User: What is the target, and where does the antibody sit on it?

Reply: It is a bacterial phosphoribosyl-AMP cyclohydrolase, an enzyme of histidine biosynthesis. The site centres on a basic stretch and the acidic loop that follows it, with a helix alongside. All structures and binding outcomes here are computed predictions, not laboratory measurements.

User: The target sequence is: MNTTLDFDKAGGLVPAVAQDADTGEVLMLAWMNREAFDETVRTGRAVYFSRSRNKLWRKGEESGHFQEVRGVFVDCDADTVLLKVKQIGGAACHEGYKSCFFRQLNEGELKVVAERIFDPKAVYKK

The starting Fv, numbered sequentially along each chain, is: VH: QITLKESGPTLVKPTQTLTLTCTVSGFSLTEHSVNWIRQPPGKALEWLGVIYANSAASYNAAFMSRLTITKDNSKNQVVLTMNNMDPVDTATYYCARRSEDDFDLGLAYWGQGTLVTVSS VL: DIQMTQSPSSLSASVGDRVTITCKASQDIGDDLAWYQQKPGKAPKLLIYDASKLETGVPDRFSGSGYGTDFTFTISSLQPEDIATYFCQQSLFGRYTFGQGTKLEIK

In silico complex, binder last:
């Protein structure tokens, strides 16, 4: 892919926001290097770069909970990606919520404000 | 001790449907994907497809018109069904599992394989 | 489709020799490459994953290197039990393509 994304600006990584293509809900934020971005575009499935593992994260390869890409957007200074996705299985978060942003700060406390879609113990190895 | 074992017929006639079962132990099919691979005699390995923990499957495009992979989580069984067998489909069939996560895609655990001969 | 081309197709070496096998991908696969050993009548055994990382329980005379399209597998000192066919496998996109193999014989 010959793109204007500026990977060099932040040491080879850009943030990537995943958004529900149908509802507009923000599902998660992760990171992409050039390889992750190119694979995402080529395959139509979201691929991220894990900073903690220092390698590509091909979300869903064990679970089947892929993020199927419906659109790829680049921000105005070419350093952030927005992915509009269909979240297979309904939950982007390994905790079983649709969005990884399932806790709201309210009066100094974090409170769960979403319903769990599935029990993570029934899907993921501990 | 993670194990996989293929079972099913060793002889199939052309045009018949092959059904093979992979019985797994030491891990849960609700947590791991399982792959099917075959190896024609004297030839390279060919990836056939994968069934994911959520029971969805993905297939090699060359086989997808006649290949179905299903599973029964409670029986620890993954089932390969391949329609319209032909003598060129003679091969040793393996089921295999990847390592632990979405990061390491090497196939670390293999069944012993079962030879399927397709002939009249 | 990502094609994996392995060289040589066969190789004969003496015990103690350094053995090198190469694998070339038709496109950039990063480090998504594995090496396997397969003895006659047996299932493949994973030796190397992520191009260079040794699978648990694999002797350290086995090693791998490379990134992108060109990969090398090395046995630093060949042992009699290393008679086998060796092959590479790309795993980019979770869809697997295998090299055609290198048959290793000991003389």
């Amino acid at each position: 892919m010959n793109t204007t994304l500026d990977f060099d600006k932040a040491g080879g990584l850009v943030p990537a926001v995943a958004q529900d293509a149908d509802t507009g809900e923000v599902l998660m934020l992760a990171w992409m290097n050039r390889e992750a971005f190119d694979e995402t575009v080529r395959t139509g499935r979201a691929v991220y770069f894990s900073r903690s593992r220092n390698k590509l994260w091909r979300k869903g390869e064990e679970s089947g909970h892929f993020q199927e890409v419906r659109g790829v957007f680049v921000d105005c200074d070419a350093d952030t990606v927005l992915l509009k996705v269909k979240q297979i299985g309904g939950a982007a978060c390994h905790e079983g919520y649709k969005s990884c942003f399932f806790r709201q700060l309210n009066e100094g406390e974090l409170k769960v404000v979403a319903e769990r879609i599935f029990d993570p113990k029934a899907v993921y190895k501990k | 001790q993670i194990t996989l074992k293929e079972s099913g017929p060793t002889l199939v006639k052309p045009t018949q449907t092959l059904t093979l079962t992979c019985t797994v132990s030491g891990f849960s099919l609700t947590e791991h994907s399982v792959n099917w691979i075959r190896q024609p005699p004297g030839k390279a390995l060919e990836w056939l497809g994968v069934i994911y923990a959520n029971s969805a499957a993905s297939y090699n495009a060359a086989f997808m018109s006649r290949l179905t992979i299903t599973k029964d989580n409670s029986k620890n069984q993954v089932v390969l069904t391949m329609n319209n067998m032909d003598p060129v489909d003679t091969a040793t069939y393996y089921c295999a599992r990847r390592s632990e996560d979405d990061f390491d895609l090497g196939l670390a655990y293999w069944g012993q394989g079962t030879l399927v001969t397709v002939s009249s | 489709d990502i094609q994996m081309t392995q060289s040589p197709s066969s190789l004969s070496a003496s015990v103690g020799d350094r053995v090198t096998i190469t694998c070339k991908a038709s496109q950039d696969i990063g480090d998504d490459l594995a090496w396997y050993q397969q003895k006659p009548g047996k299932a493949p055994k994973l030796l190397i994953y992520d191009a260079s990382k040794l699978e648990t329980g694999v002797p350290d005379r086995f090693s791998g290197s490379g990134y992108g399209t060109d990969f090398t597998f090395t046995i630093s000192s060949l042992q009699p039990e290393d008679i086998a066919t060796y092959f590479c496998q790309q795993s980019l996109f979770g869809r697997y393509t295998f090299g055609q193999g290198t048959k290793l014989e000991i003389k």

What do VH L105F and VL D32N do to affinity?

Reply: Predicted affinity holds steady, so the baseline stays. VH Leu105 in CDR-H3 rests against target Arg58, and phenylalanine also reaches Glu61. In CDR-L1, VL Asn32 trades a salt bridge to target Arg58 for a hydrogen bond, while removing a negative charge near target Glu35 and Glu39. Gains and losses may cancel.

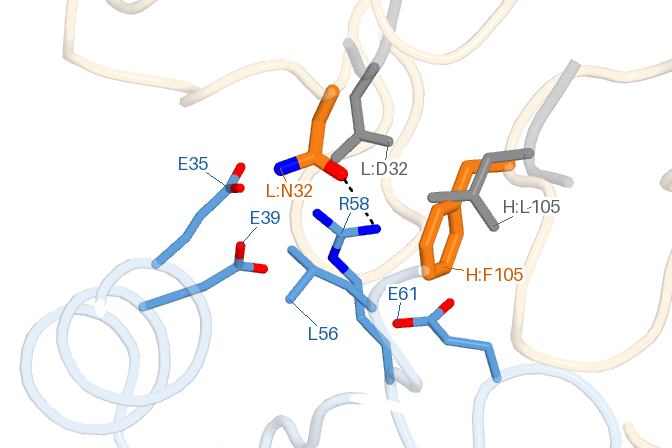
VL D32N and VH L105F near target Glu35, Glu39, Arg58 and Glu61, with old side chains gray, new ones orange and target residues blue. These views use one predicted model apiece and draw its polar contacts as dashes; only those that persist from model to model count as bonds in the text.

User: Is the VL F93N variant worse at binding than the baseline?

Reply: No, they are predicted to be comparable, and it is not kept. VL Phe93 in CDR-L3 lies against target Glu39, Arg42 and Thr43. Asparagine retains Thr43 and adds a backbone hydrogen bond to target Arg45, while VL Leu92 picks up helix contacts, perhaps compensating for the ring.

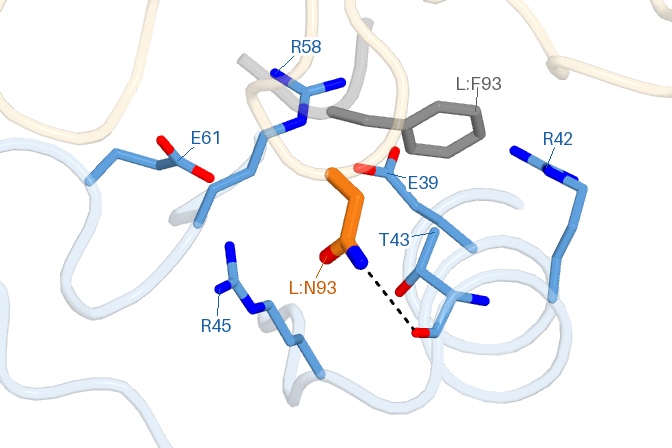
VL F93N with target Glu39, Arg42, Thr43 and Arg45.

User: Do VH R98H, VH D102L and VL D50N improve binding, or are they a liability?

Reply: They are a predicted liability and are dropped. In CDR-H3, VH Arg98 pairs with target Glu61 and Glu62, and VH Asp102 hydrogen-bonds to target Trp57 and the acidic loop's backbone. VL Asp50 in CDR-L2 pairs with target Lys55. The variant cannot be placed reliably, so lost charge pairing is only a plausible cause.

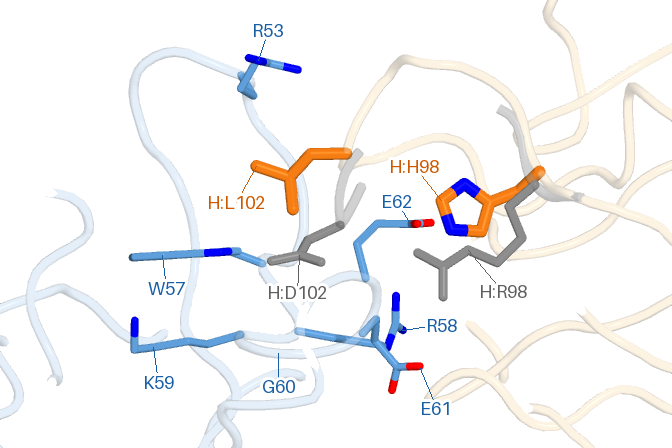
VH D102L and R98H laid onto the earlier pose, near target Trp57, Glu61 and Glu62.

User: Could you say whether VH N54Q is favourable for binding?

Reply: It is predicted to be unfavourable, so the baseline stands. VH Asn54 in CDR-H2 hydrogen-bonds to the backbone of target Ser63 and Gly64 and touches His65. Glutamine's extra carbon may push the amide out of register, though the variant's pose is uncertain.

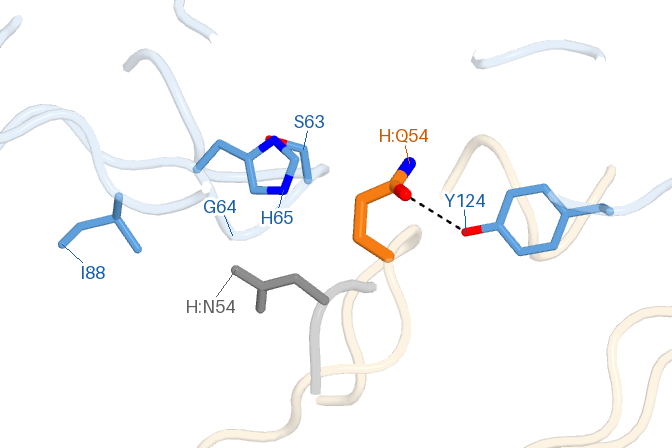
VH N54Q beside target Ser63, Gly64 and His65.

User: Is binding enhanced by VH R98H with VH D101Q?

Reply: No, modelled binding is diminished, and neither is kept. VH Arg98 forms salt bridges with target Glu61 and Glu62, and VH Asp101 with target Arg53. Mostly neutral histidine and uncharged glutamine would replace these poorly, but no dependable pose shows what happens.

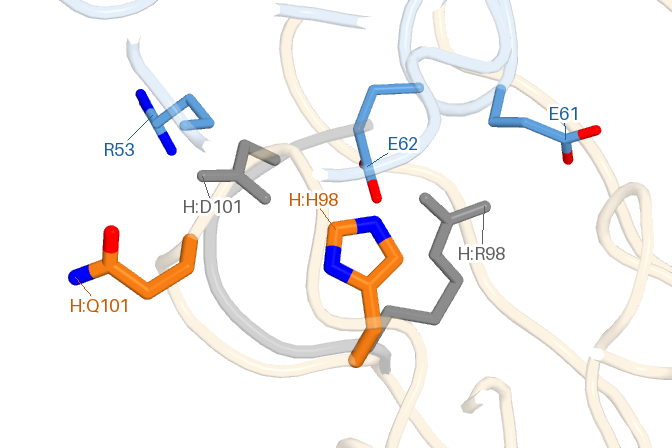
VH R98H and D101Q laid onto the earlier pose, with target Arg53, Glu61 and Glu62.

User: What does VH L105N do to affinity?

Reply: It raises predicted affinity and enters the baseline. Leucine leans on target Arg58, whereas asparagine makes no consistent contact here. VL Asp32 now lies against Arg58, and VL Asp28 against target Arg42, although VH Arg98 loses a hydrogen bond. The benefit may be indirect, arising from how the neighbours settle.

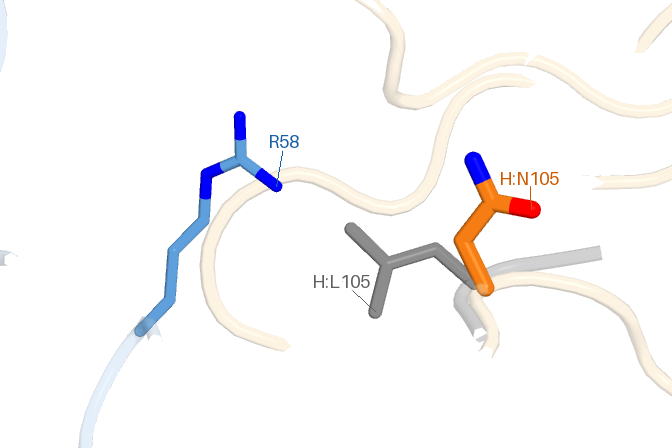
VH L105N beside target Arg58.

User: Is a variant with VH Y52F and VL D32F worse than the baseline?

Reply: Yes, it is predicted to bind far worse and is discarded. VH Tyr52 in CDR-H2 covers target Glu61, Ser63, Gly64 and Phe66, while VL Asp32 pairs with target Arg58. The substitutions remove a hydroxyl and a charge. Either could matter, and no trustworthy pose emerges.

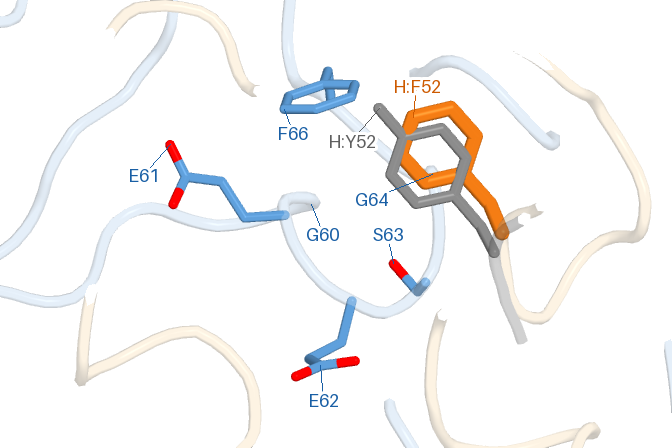
VH Y52F with target Glu61, Ser63, Gly64 and Phe66.

User: Do VH H32R, VH S33A and VL F93G help binding or hinder it?

Reply: They improve predicted binding, and all are carried forward. In CDR-H1, VH Arg32 only grazes target Glu62, as histidine does. VH Ala33 loses serine's side-chain hydrogen bond to Glu62 but keeps the backbone one. VL Gly93 gives up the ring's packing, which in this baseline includes target Thr43, Val47 and Phe66. Meanwhile VH Tyr52, Asn54 and Asp102 gain contacts with the acidic loop, suggesting a closer fit, though no single substitution can be credited.

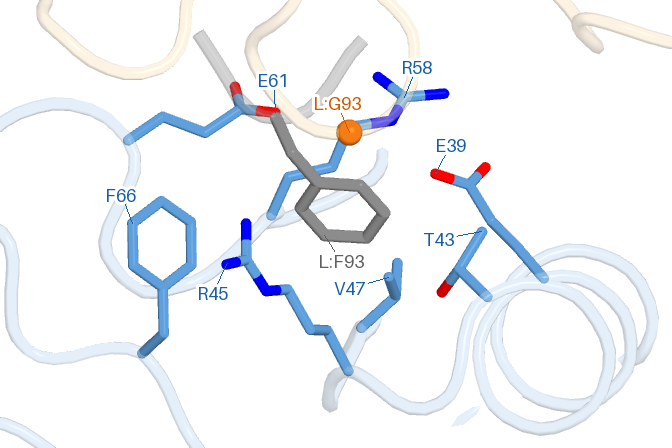
VL F93G with target Thr43, Arg45, Val47, Arg58 and Phe66.

User: Are VH R32P, VL I29V and VL G94T favourable together?

Reply: No, the prediction is strongly unfavourable, and they are dropped. VH Arg32 skims target Glu62, VL Ile29 has no stable contact, and the VL Gly94 backbone hydrogen-bonds to target Glu61. Proline and threonine both restrict backbone shape and might distort their loops, but the variant's placement is unresolved.

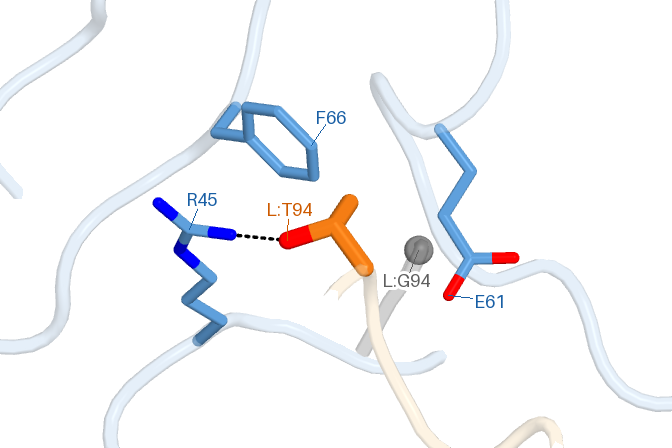
VL G94T near target Arg45, Glu61 and Phe66.

User: Is binding enhanced by VH E31F with VH R98N?

Reply: No, computed binding is greatly diminished, so the baseline stays. VH Glu31 only brushes target Glu62, whereas VH Arg98 forms salt bridges with it and Glu61. No reliable pose results. Losing the positive charge is a likely cause, though the new phenylalanine may contribute.

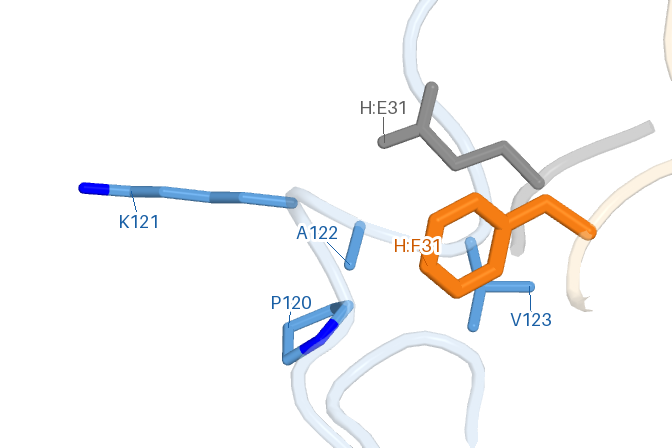
VH E31F near target Pro120, Lys121, Ala122 and Val123.

User: What do VH E31K, A53T and N105D do to affinity?

Reply: They lower predicted affinity and are not kept. VH Lys31 reaches target Tyr124 and Lys125. VH Thr53 keeps alanine's backbone bond to target Glu62 but loses contact with Ser63. VH Asp105 puts a new negative charge near target Glu61, and VH Asp104 loses its salt bridge to target Lys55. Repulsion and lost contacts may outweigh the gains.

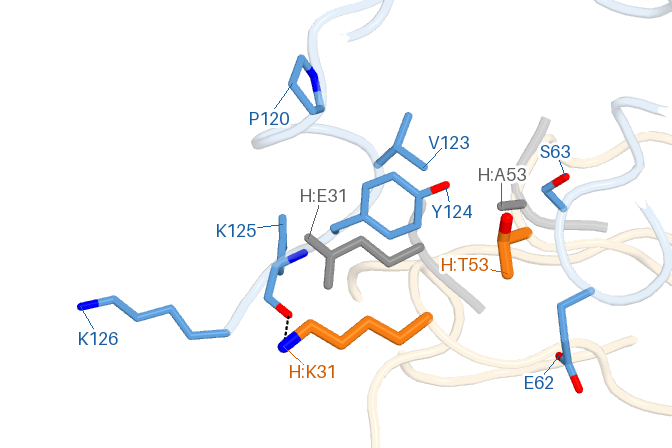
VH E31K and A53T with target Glu62, Ser63, Tyr124 and Lys125.

User: Is a variant with VH A33R, VH Y52S and VL K53S worse at binding?

Reply: Yes, far worse in the prediction, so it is set aside. VH Ala33 sits against target Glu62, VH Tyr52 spans the same loop, and VL Lys53 hardly meets target Lys55. Arginine may crowd the loop while serine removes aromatic packing, but there is no credible pose to confirm this.

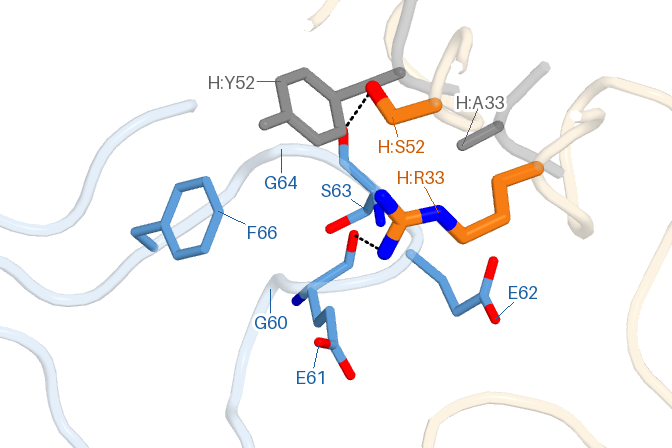
VH Y52S and A33R with target Glu61, Glu62, Gly64 and Phe66.

User: Do VH G106Y and VL K53T improve binding, or are they a liability?

Reply: They improve modelled binding and join the baseline. Neither glycine nor tyrosine at VH 106 in CDR-H3 holds a target contact, and VL Thr53 in CDR-L2 loses lysine's faint touch on target Lys55. VH Arg32 now rests on target Glu62, while VH Arg98 loses its salt bridge there. Reduced repulsion or a stiffer loop might help, but the contacts do not clearly explain the gain.

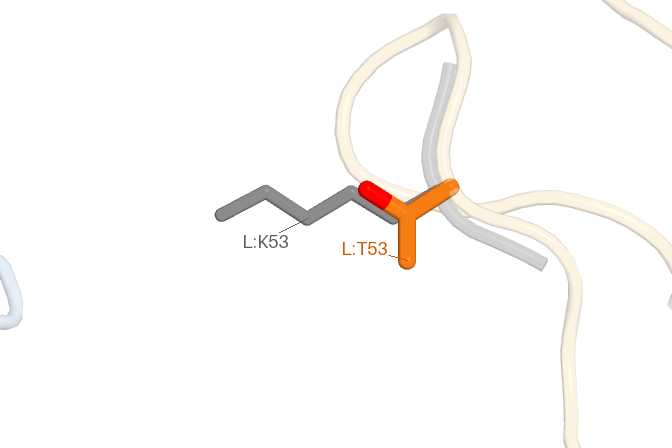
VL K53T, with the old binder laid onto the new pose and no target residue close enough to draw.

User: Would VH N54T, VH D101E and VL D28E be favourable?

Reply: No, they are predicted to be highly unfavourable and are dropped. VH Thr54 loses the backbone-to-backbone bond with target Ser63 and the packing against Gly64. VH Glu101 loses aspartate's salt bridges to target Arg53 and Lys55, although VH Glu100 picks up Arg53. VL Glu28 keeps only a backbone bond to target Arg42, losing its salt bridge. This trial suggests that side-chain length and shape matter even when charge is preserved.

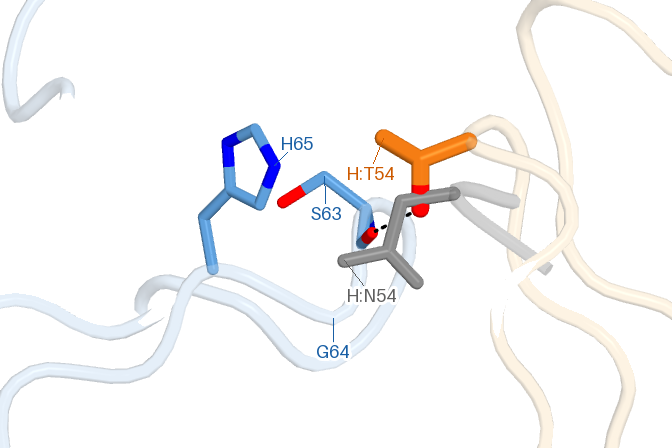
VH N54T beside target Ser63, Gly64 and His65.

User: Is binding enhanced by VL G94N?

Reply: No, predicted binding is greatly diminished, so glycine stays. Its backbone hydrogen bond to target Glu61 disappears, asparagine finds no lasting contact, and the pose shifts. Target Lys55 gains a salt bridge with VL Asp50 but loses one with VH Asp101. This part of CDR-L3 probably needs glycine's small size or backbone freedom.

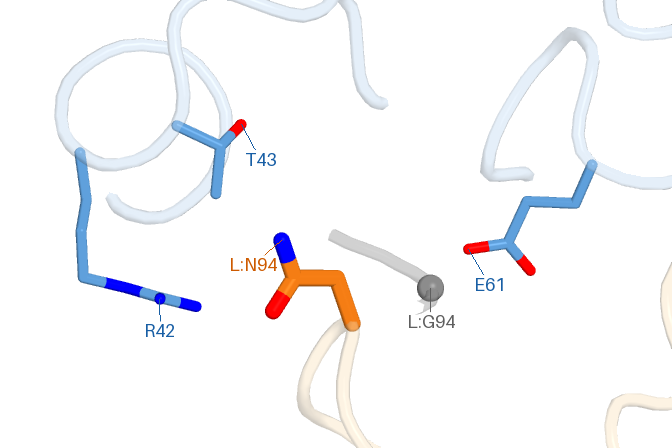
VL G94N with target Arg42, Thr43 and Glu61.

User: Which design is best overall?

Reply: It carries VH H32R, S33A, L105N and G106Y with VL K53T and F93G. It is predicted to bind far better than the start, with moderate confidence in the interface. Its sequence is: VH: QITLKESGPTLVKPTQTLTLTCTVSGFSLTERAVNWIRQPPGKALEWLGVIYANSAASYNAAFMSRLTITKDNSKNQVVLTMNNMDPVDTATYYCARRSEDDFDNYLAYWGQGTLVTVSS VL: DIQMTQSPSSLSASVGDRVTITCKASQDIGDDLAWYQQKPGKAPKLLIYDASTLETGVPDRFSGSGYGTDFTFTISSLQPEDIATYFCQQSLGGRYTFGQGTKLEIK

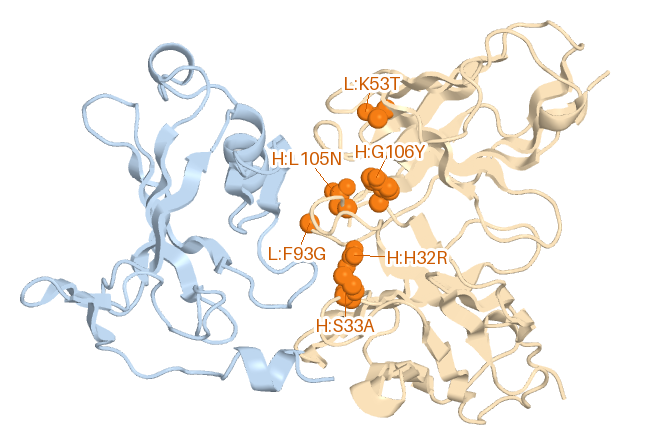
The whole final complex, with the target pale blue, the binder pale orange and side chains that differ from the start as orange spheres.

User: What does this target want from a binder?

Reply: The predictions favour a close fit around the target loop from Glu61 to Phe66: small residues at VH 33 and 53, tyrosine at VH 52, asparagine at VH 54 and glycine at VL 94. They also favour matched charges. VH Arg32 and Arg98 face target Glu62 and Glu61; VH Asp101, Asp102 and Asp104 meet target Arg53 and Lys55; and VL Asp28 and Asp32 pair with target Arg42 and Arg58. VH Phe103 supplies aromatic packing against target Trp57, while VH 105 does best with neutral, polar asparagine.

The clearest things to avoid are lengthening VH Asn54 and replacing VL Gly94. Combined substitutions also argue, less directly, against removing VH Arg98, altering VH Asp101 or adding negative charge beside target Glu61.